Designing a nanobody against a YlbF family regulator

The surface this nanobody covers on its target, a YlbF family regulator from Verrucomicrobiota, is built mostly of helices, with hydrophobic side chains lying among arginines, glutamates and glutamines. All structures and outcomes here are computed rather than measured, and reflect a model's assessment of the interface.

The target sequence is: MDTGLESGPVLEKTIELCEAIVSQPAFAALRRDIDTFMGDNEAMQLYRDVAEKGQELSFKQQSGAGLTLEDISSFEQQRENLLRNNVARAFIEAQQQLNRVQQNVTRYINKTFELGRVPGPEDFGSCGPECSCGG

The starting nanobody is: QVQLQESGGGLVQPGGSLRLSCAASGFIFIYSWMSWVRQAPGKGLEVVSDIIYGGDNTYYADSVRGRFTISRDNAKNTLYLQMNSLKPEDTAVYYCAKAPVLTDDGLTLYRGPGTQVTVSS

Predicted starting complex, target first:
């Protein structure tokens, strides 16, 4: 059912929003960081190693077994090795940045439906769309 | 919030096929490194396959290479695992996993509740 809310002016502004996202120089840089990671076998293997160890330890903890000091130390070392790799770090940071953009857009849209009006900064509790919470 | 839900498991005879699905939400699916992992009874976790982006970079464990195919449908935010030529040793709980995200509190790991695949001889 086309209510008119999904077409016309809403679609036009949605396309303008997409254009604003892709026109930011930072967006192109983030995309390049992702592409660089996908071509770097060492970085991808470091990421895979941390992911595998993390899942293993999460499963061990979930089963009721405690993590040993060796478990924690080994995982932290793998995590440090991953973060020292510039390509892997850039990939992780790119994903986080892109997630924040999506979350901020979604927060405005969700708040609009909630309030029935265009939200302002005062409608977002202790952390506004430009706020870096905890970070 | 990240949500992952597997489906498509079941009982199948050796040589049979199954297709697993994982419905994903709460993150930018297309930029996410997605994996299928499995745990056989009494065994540790094994990464079966992973995929980054729109399918250009895939990985398969030696135990499944040539038999399993990972794919994604970015329009539906869905990850798939096509499993052909199934063997009794493929019996396991299969989990859909999103690659970890590093936060201030450490590494955040996401996986679904899993779906059982049983290959009976």
């Amino acid at each position: 059912m086309d209510t008119g809310l999904e077409s016309g002016p809403v679609l036009e502004k949605t396309i303008e929003l997409c254009e604003a996202i892709v026109s930011q120089p930072a967006f192109a840089a983030l995309r390049r960081d992702i592409d660089t990671f996908m071509g770097d076998n060492e970085a991808m293997q470091l990421y895979r190693d941390v992911a595998e160890k993390g899942q293993e330890l999460s499963f061990k903890q979930q089963s009721g077994a405690g993590l040993t000091l060796e478990d924690i130390s080994s995982f932290e070392q793998q995590r440090e090795n991953l973060l020292r790799n510039n390509v892997a770090r850039a990939f992780i940071e790119a994903q986080q940045q892109l997630n924040r953009v999506q979350q901020n857009v979604t927060r405005y849209i969700n708040k609009t439906f909630e309030l029935g009006r265009v939200p302002g900064p005062e409608d977002f509790g202790s952390c506004g769309p430009e706020c870096s919470c905890g970070g | 919030q990240v949500q992952l839900q597997e489906s498509g498991g079941g009982l199948v005879q050796p040589g049979g096929s199954l297709r697993l699905s994982c419905a994903a939400s709460g993150f930018i699916f297309i930029y996410s490194w997605m994996s299928w992992v499995r745990q056989a009874p009494g065994k540790g976790l094994e990464v079966v396959s992973d995929i980054i982006y729109g399918g250009d970079n895939t990985y398969y464990a030696d135990s499944v290479r040539g038999r399993f195919t990972i794919s994604r449908d970015n329009a539906k935010n869905t990850l798939y695992l096509q499993m052909n030529s199934l063997k009794p040793e493929d019996t396991a709980v299969y989990y859909c996993a999103k690659a970890p995200v590093l936060t201030d509190d450490g590494l955040t790991l996401y996986r679904g509740p899993g779906t059982q695949v049983t290959v009976s001889s």

Numbering runs sequentially along each chain, without an antibody scheme. Each mutant is made from the working design, the best so far, and compared with it.

We begin with Y31K and D104N. In CDR1, binder Tyr31 hydrogen-bonds to target Arg31, lies against Ile34 and Leu98, and bonds to Gln95 through its backbone. Asp104 in CDR3 has no stable partner. The mutant ranks lower, and the model cannot place it reliably. A lysine probably gives up ring packing while bringing positive charge near the target's arginine.

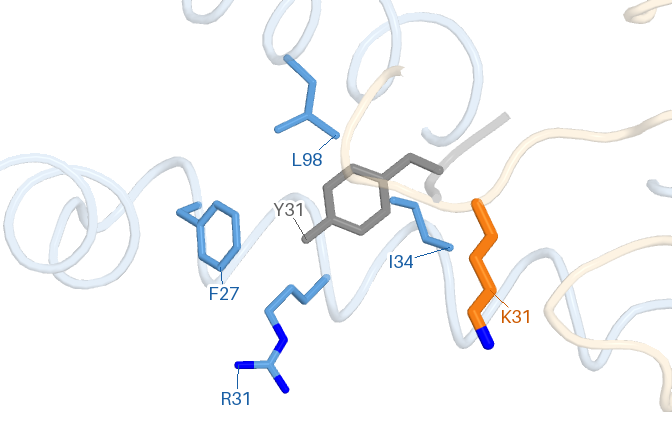
Y31K beside target Arg31, Ile34 and Leu98, with the old side chain gray, the new one orange and target residues blue. Throughout, dashed lines are the polar contacts of just the one model drawn; only those that persist from model to model count as bonds in the text.

Next come Y53W and V101Q. Tyr53 in CDR2 hydrogen-bonds to target Arg31 and rests on Ile34 and Met38, while Val101 in CDR3 grazes target Gln96. The ranking hardly moves. Tryptophan covers the same three residues without the hydrogen bond, suggesting that this bond is dispensable, and the glutamine only brushes target Asn99.

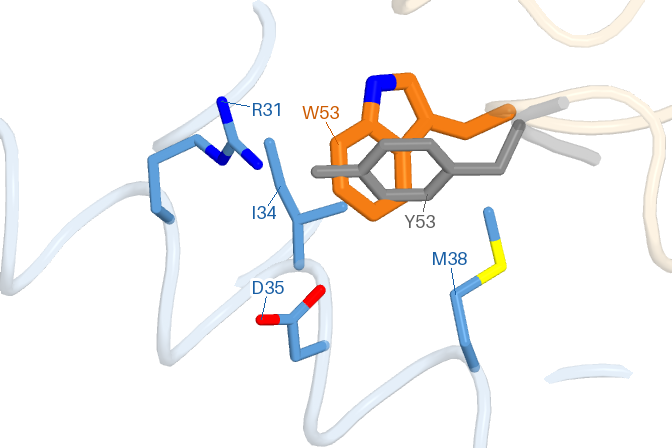
Y53W with target Arg31, Ile34 and Met38.

N57M, P100I and L107Y alter two loops. Asn57 in CDR2 touches target Met38. In CDR3, Pro100 sits on target Tyr47 and Ala51, its backbone bonded to that tyrosine, and Leu107 skims target Val50. The calculation has no clear preference. The methionine extends to target Met44 and the new tyrosine spreads over Val50, Ala51, Gly54 and Phe75, but the isoleucine scarcely reaches Tyr47. Gains and losses may cancel.

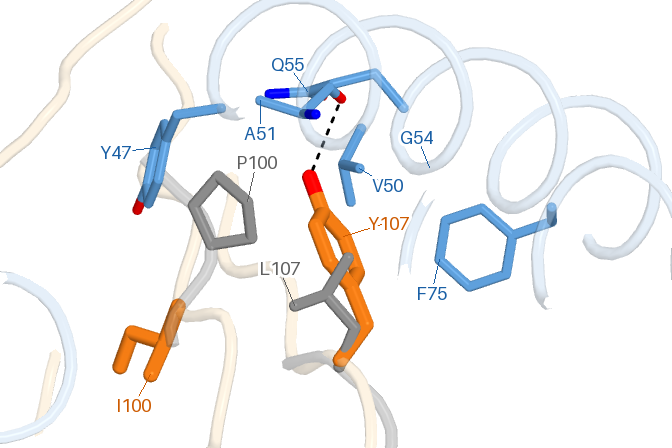
L107Y and P100I near target Tyr47, Val50, Ala51 and Phe75.

Now consider I28K, Y31N and L109S. Besides the tyrosine facing target Arg31, these replace CDR1's Ile28, which lies on target Leu98, Asn99 and Gln102, and CDR3's Leu109, on target Gly54. By the model, this mutant is less likely to bind, and its position is uncertain. Making three largely hydrophobic side chains polar plausibly removes too much packing.

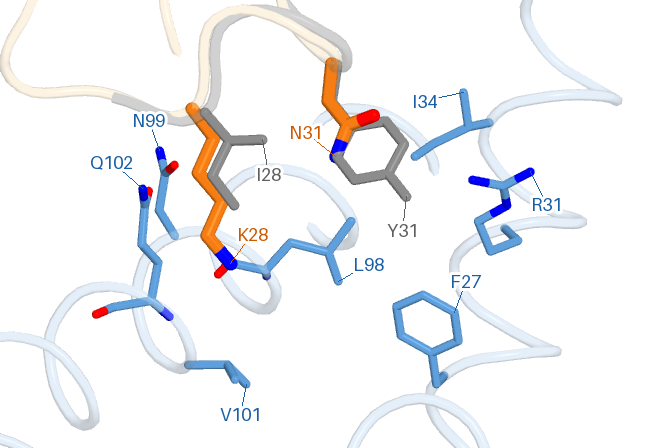
Y31N and I28K, laid onto the earlier design's pose, near target Arg31, Leu98 and Gln102.

With I52R and P100L, CDR2 gives up an isoleucine on target Met38, and CDR3 the proline on target Tyr47 and Ala51. The mutant ranks about level. The arginine still touches Met38, although close to the like charge of target Arg48. The leucine finds no lasting contact, but binder Ala99 takes over the backbone bond to Tyr47, which may compensate.

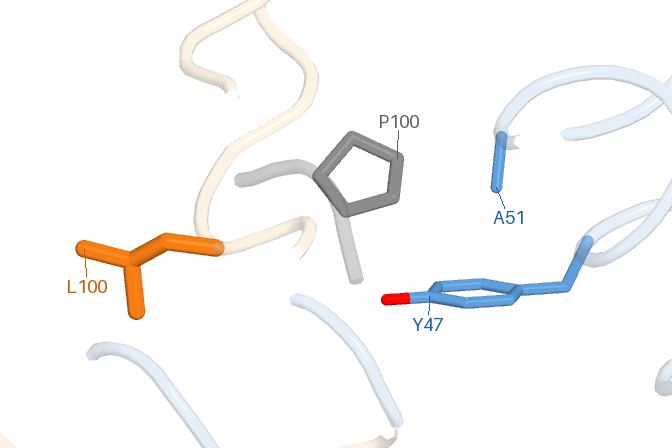
P100L beside target Tyr47 and Ala51.

Y53R, Y59F and A99V replace the CDR2 tyrosine by target Arg31, another on target Arg48, and a CDR3 alanine on target Tyr47. Predicted binding is essentially unchanged. The arginine forms a salt bridge with target Asp35, the phenylalanine stays on Arg48, and the valine meets Ala51. Binder position 59 seems able to do without its hydroxyl.

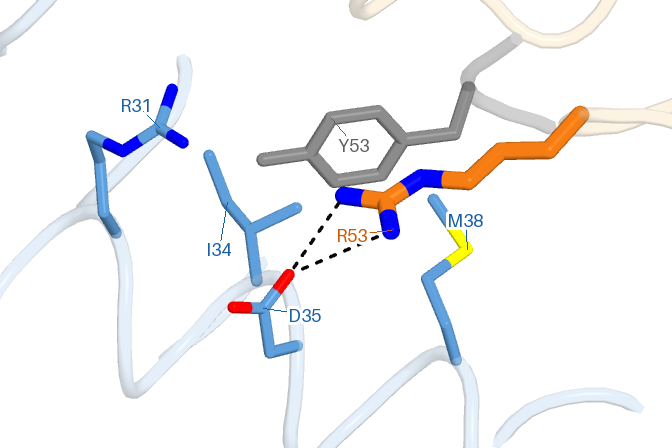
Y53R among target Arg31, Ile34, Asp35 and Met38.

Y31D and L107V put an acid in place of the ring on target Arg31, Ile34 and Leu98, and shorten the leucine near target Val50. The calculation disfavors the pair and settles on no dependable arrangement. Aspartate complements arginine in charge, but presumably cannot cover the hydrophobic residues beside it.

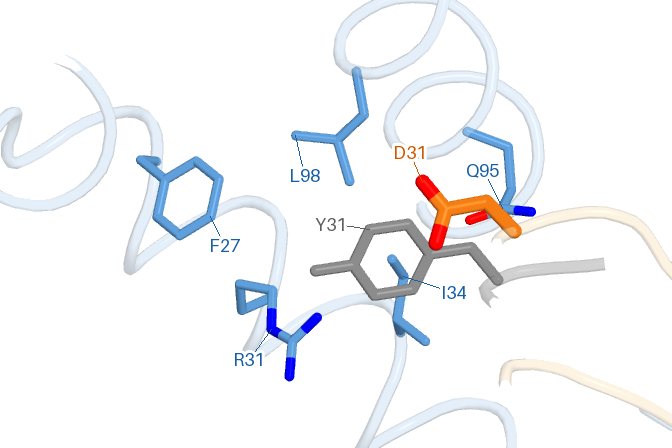
Y31D with target Arg31, Ile34, Gln95 and Leu98.

Y53F and P100L remove the CDR2 hydroxyl by target Arg31 and the proline on target Tyr47 and Ala51. This mutant ranks higher and becomes the working design. The phenylalanine keeps target Ile34 and Met38, while the leucine only grazes Tyr47 and Gln95. Binder Ala99 gains a backbone bond to target Tyr47 and contact with Ala51, and binder Leu109 reaches target Gln55. CDR3 may be settling more comfortably, though neither mutation can be credited alone.

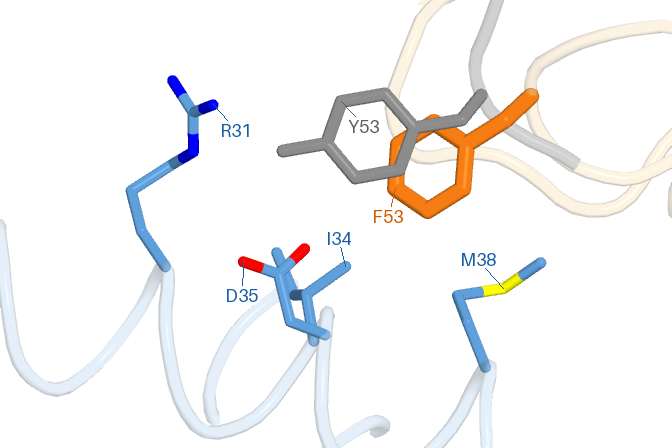
Y53F beside target Arg31, Ile34 and Met38.

L109F and Y110P change the end of CDR3, where the leucine touches target Gly54 and Gln55 and the tyrosine's backbone bonds to Gln55. The model sees little difference. Proline preserves that bond, and phenylalanine adds target Ser58 and Phe75, so extra contact need not raise the ranking.

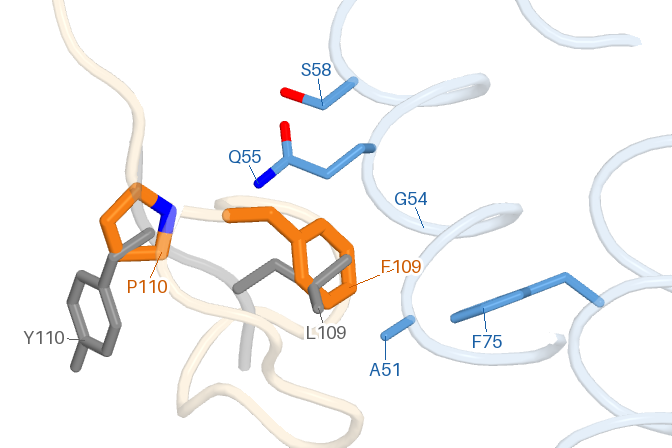
L109F and Y110P near target Gly54, Gln55, Ser58 and Phe75.

Take F27Y, D50I and L109V together. Phe27 in CDR1 brushes target Asn99 and Gln102, Asp50 in CDR2 forms a salt bridge with target Arg48, and binder Leu109 covers target Gly54 and Gln55. The result ranks lower. The nanobody shifts, leaving the tyrosine without a partner, the isoleucine on target Met44 and Tyr47, and the valine on Gln55. The lost salt bridge is a plausible cause.

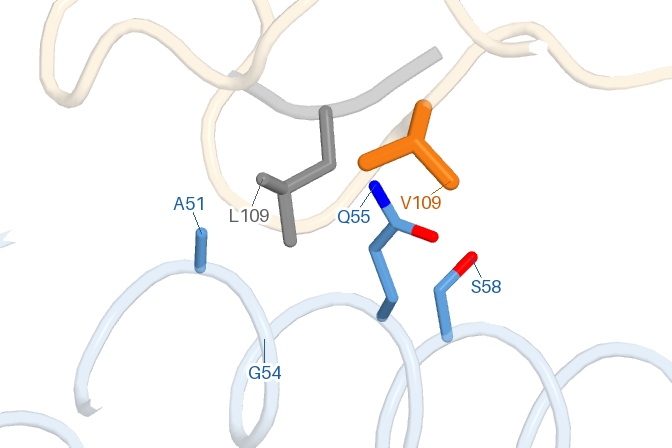
L109V with target Gly54, Gln55 and Ser58.

In W33L and T103L, the CDR1 tryptophan being replaced lies across target Phe37, Met44, Tyr47 and Arg48, whereas the CDR3 threonine has no regular contact. The calculation favors this mutant, and both mutations are carried forward. Binder Leu33 retains Tyr47 and Arg48, and binder Leu103 reaches target Arg89, Ile92 and Glu93. Binder Phe53 also gains target Phe37, and binder Asp105 pairs with target Arg79. The wider reach of CDR3 may outweigh the loss of the large ring.

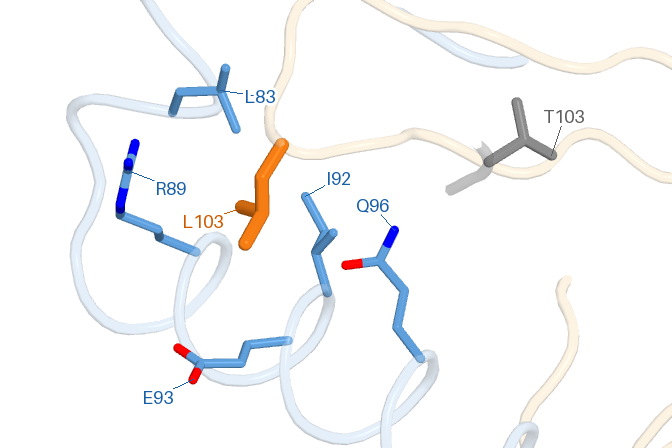
T103L, with the old binder laid onto the new pose, near target Arg89, Ile92 and Glu93.

D50L, F53Y and D105N remove the acids paired with target Arg48 and Arg79, and add a hydroxyl to the ring on target Ile34, Phe37, Met38 and Phe91. By the model, the mutant is far less likely to bind. The nanobody moves, with the leucine on target Met44, the tyrosine on Arg31 and Ile34, and the asparagine free. Binder Tyr31 also loses its bond to target Arg31. Breaking both salt bridges may dislodge the interface, though the hydroxyl could contribute.

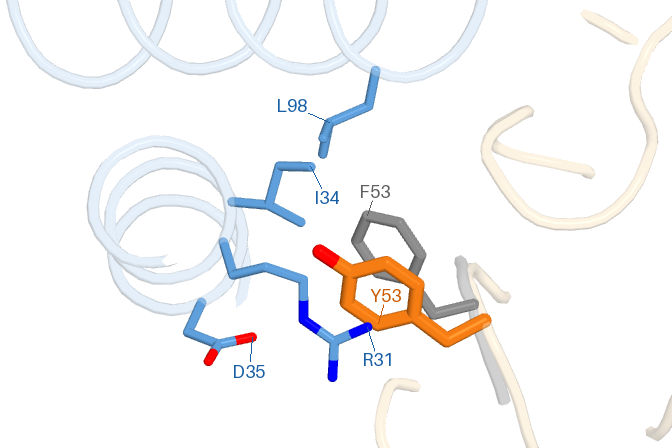
F53Y, with the old binder laid onto the new pose, near target Arg31, Ile34 and Asp35.

G106D and L107S act on neighbors in CDR3, a glycine just reaching target Arg79 and a leucine now resting on target Gly54 and Phe75. This pair is disfavored by the calculation. Neither new residue holds a contact. Serine is probably too small and polar for that patch, and losing glycine may also constrain the loop.

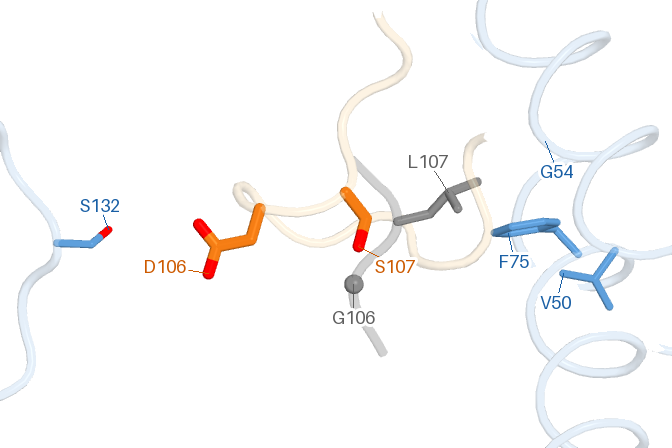
L107S and G106D with target Val50, Gly54 and Phe75.

F53T and L109F take a ring from the patch around target Ile34 and Met38 and add one where leucine meets target Gly54, Gln55 and Ser58. The ranking stays much the same. The new phenylalanine keeps the leucine's partners, while the threonine loses touch with the target. Binder Ile52 picks up Met38, which may explain this tolerance.

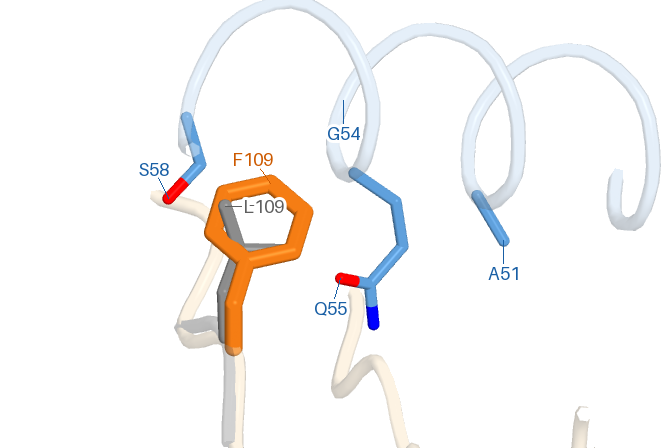
L109F beside target Gly54, Gln55 and Ser58.

L100P, V101N and L102I rewrite a stretch of CDR3. Binder Leu100 skims target Tyr47 and Gln95, binder Val101 lies on target Tyr47, Leu82 and Ile92, and the backbone of binder Leu102 bonds to target Arg79. The model finds this mutant more likely to bind, making it the working design. The proline stays peripheral, and the asparagine hydrogen-bonds to the backbone of Ile92. The isoleucine keeps the backbone bond and nestles among target Tyr47, Val50, Arg79, Leu82 and Ile92. Hydrophobic packing thus passes to position 102, where it may fit better.

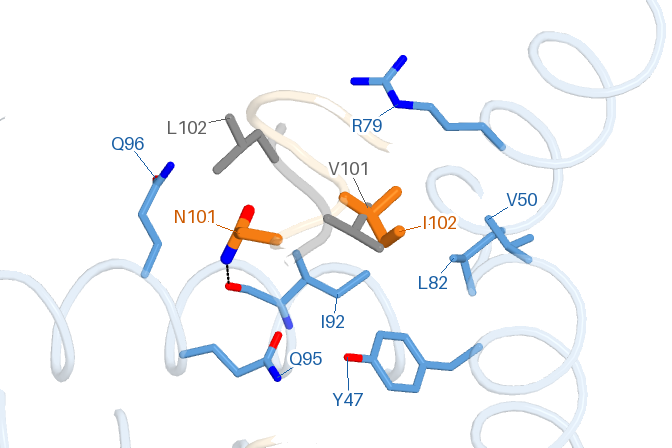
L102I and V101N among target Tyr47, Arg79, Leu82 and Ile92.

Y31F and L109W take the hydroxyl from the tyrosine bonded to target Arg31 and enlarge the leucine now on target Ser58, Phe59 and Gln62. The mutant ranks lower. The phenylalanine keeps target Ile34 and Leu98 but loses Arg31. The tryptophan lies on target Ala51, Gly54 and Gln55, and framework Tyr95 loses target Phe59. Either mutation could be responsible.

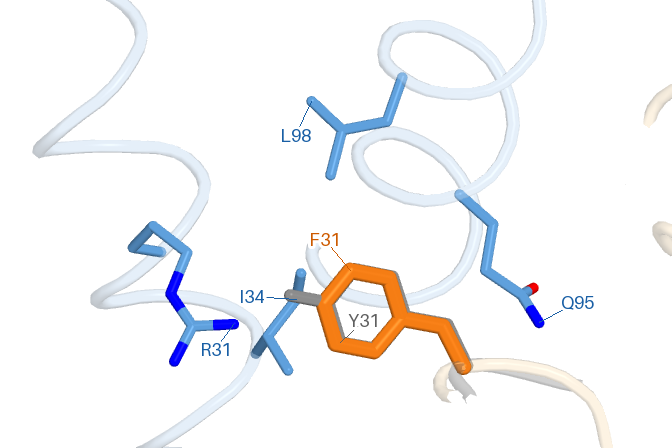
Y31F with target Arg31, Ile34, Gln95 and Leu98.

The best design overall carries W33L, Y53F, V101N, L102I and T103L, with position 100 back at proline. It ranks far higher than the start, and its interface is predicted with confidence.

Its sequence is: QVQLQESGGGLVQPGGSLRLSCAASGFIFIYSLMSWVRQAPGKGLEVVSDIIFGGDNTYYADSVRGRFTISRDNAKNTLYLQMNSLKPEDTAVYYCAKAPNILDDGLTLYRGPGTQVTVSS

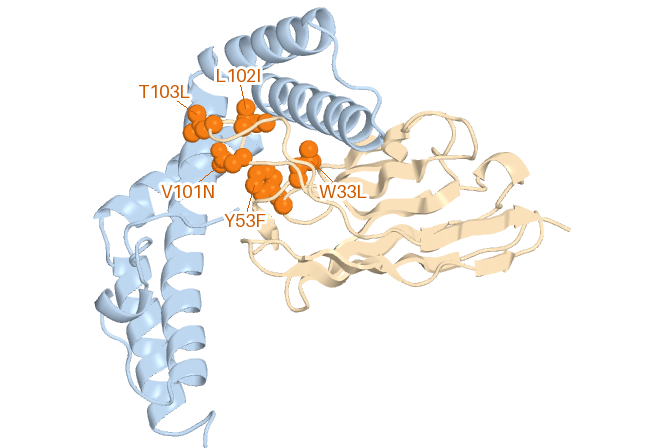
The whole final complex, with the target pale blue, the binder pale orange and side chains that differ from the start as orange spheres.

What does this target want? Mutations always came in groups, so the answer is inferred. The predictions favor tyrosine at binder position 31, combining a hydrogen bond to target Arg31 with hydrophobic packing, and aspartate at 50, opposite target Arg48. In CDR3 they favor asparagine at 101, aliphatic side chains at 102 and 103 around target Ile92, and a sizeable hydrophobic residue at 107 against target Phe75. Binder Ile28, Leu33, Phe53 and Leu109 extend the packing, although position 53 tolerates varied chemistry. The calculations argue against replacing binder Tyr31, making Asp50 hydrophobic, or putting small polar residues at 107 and 109.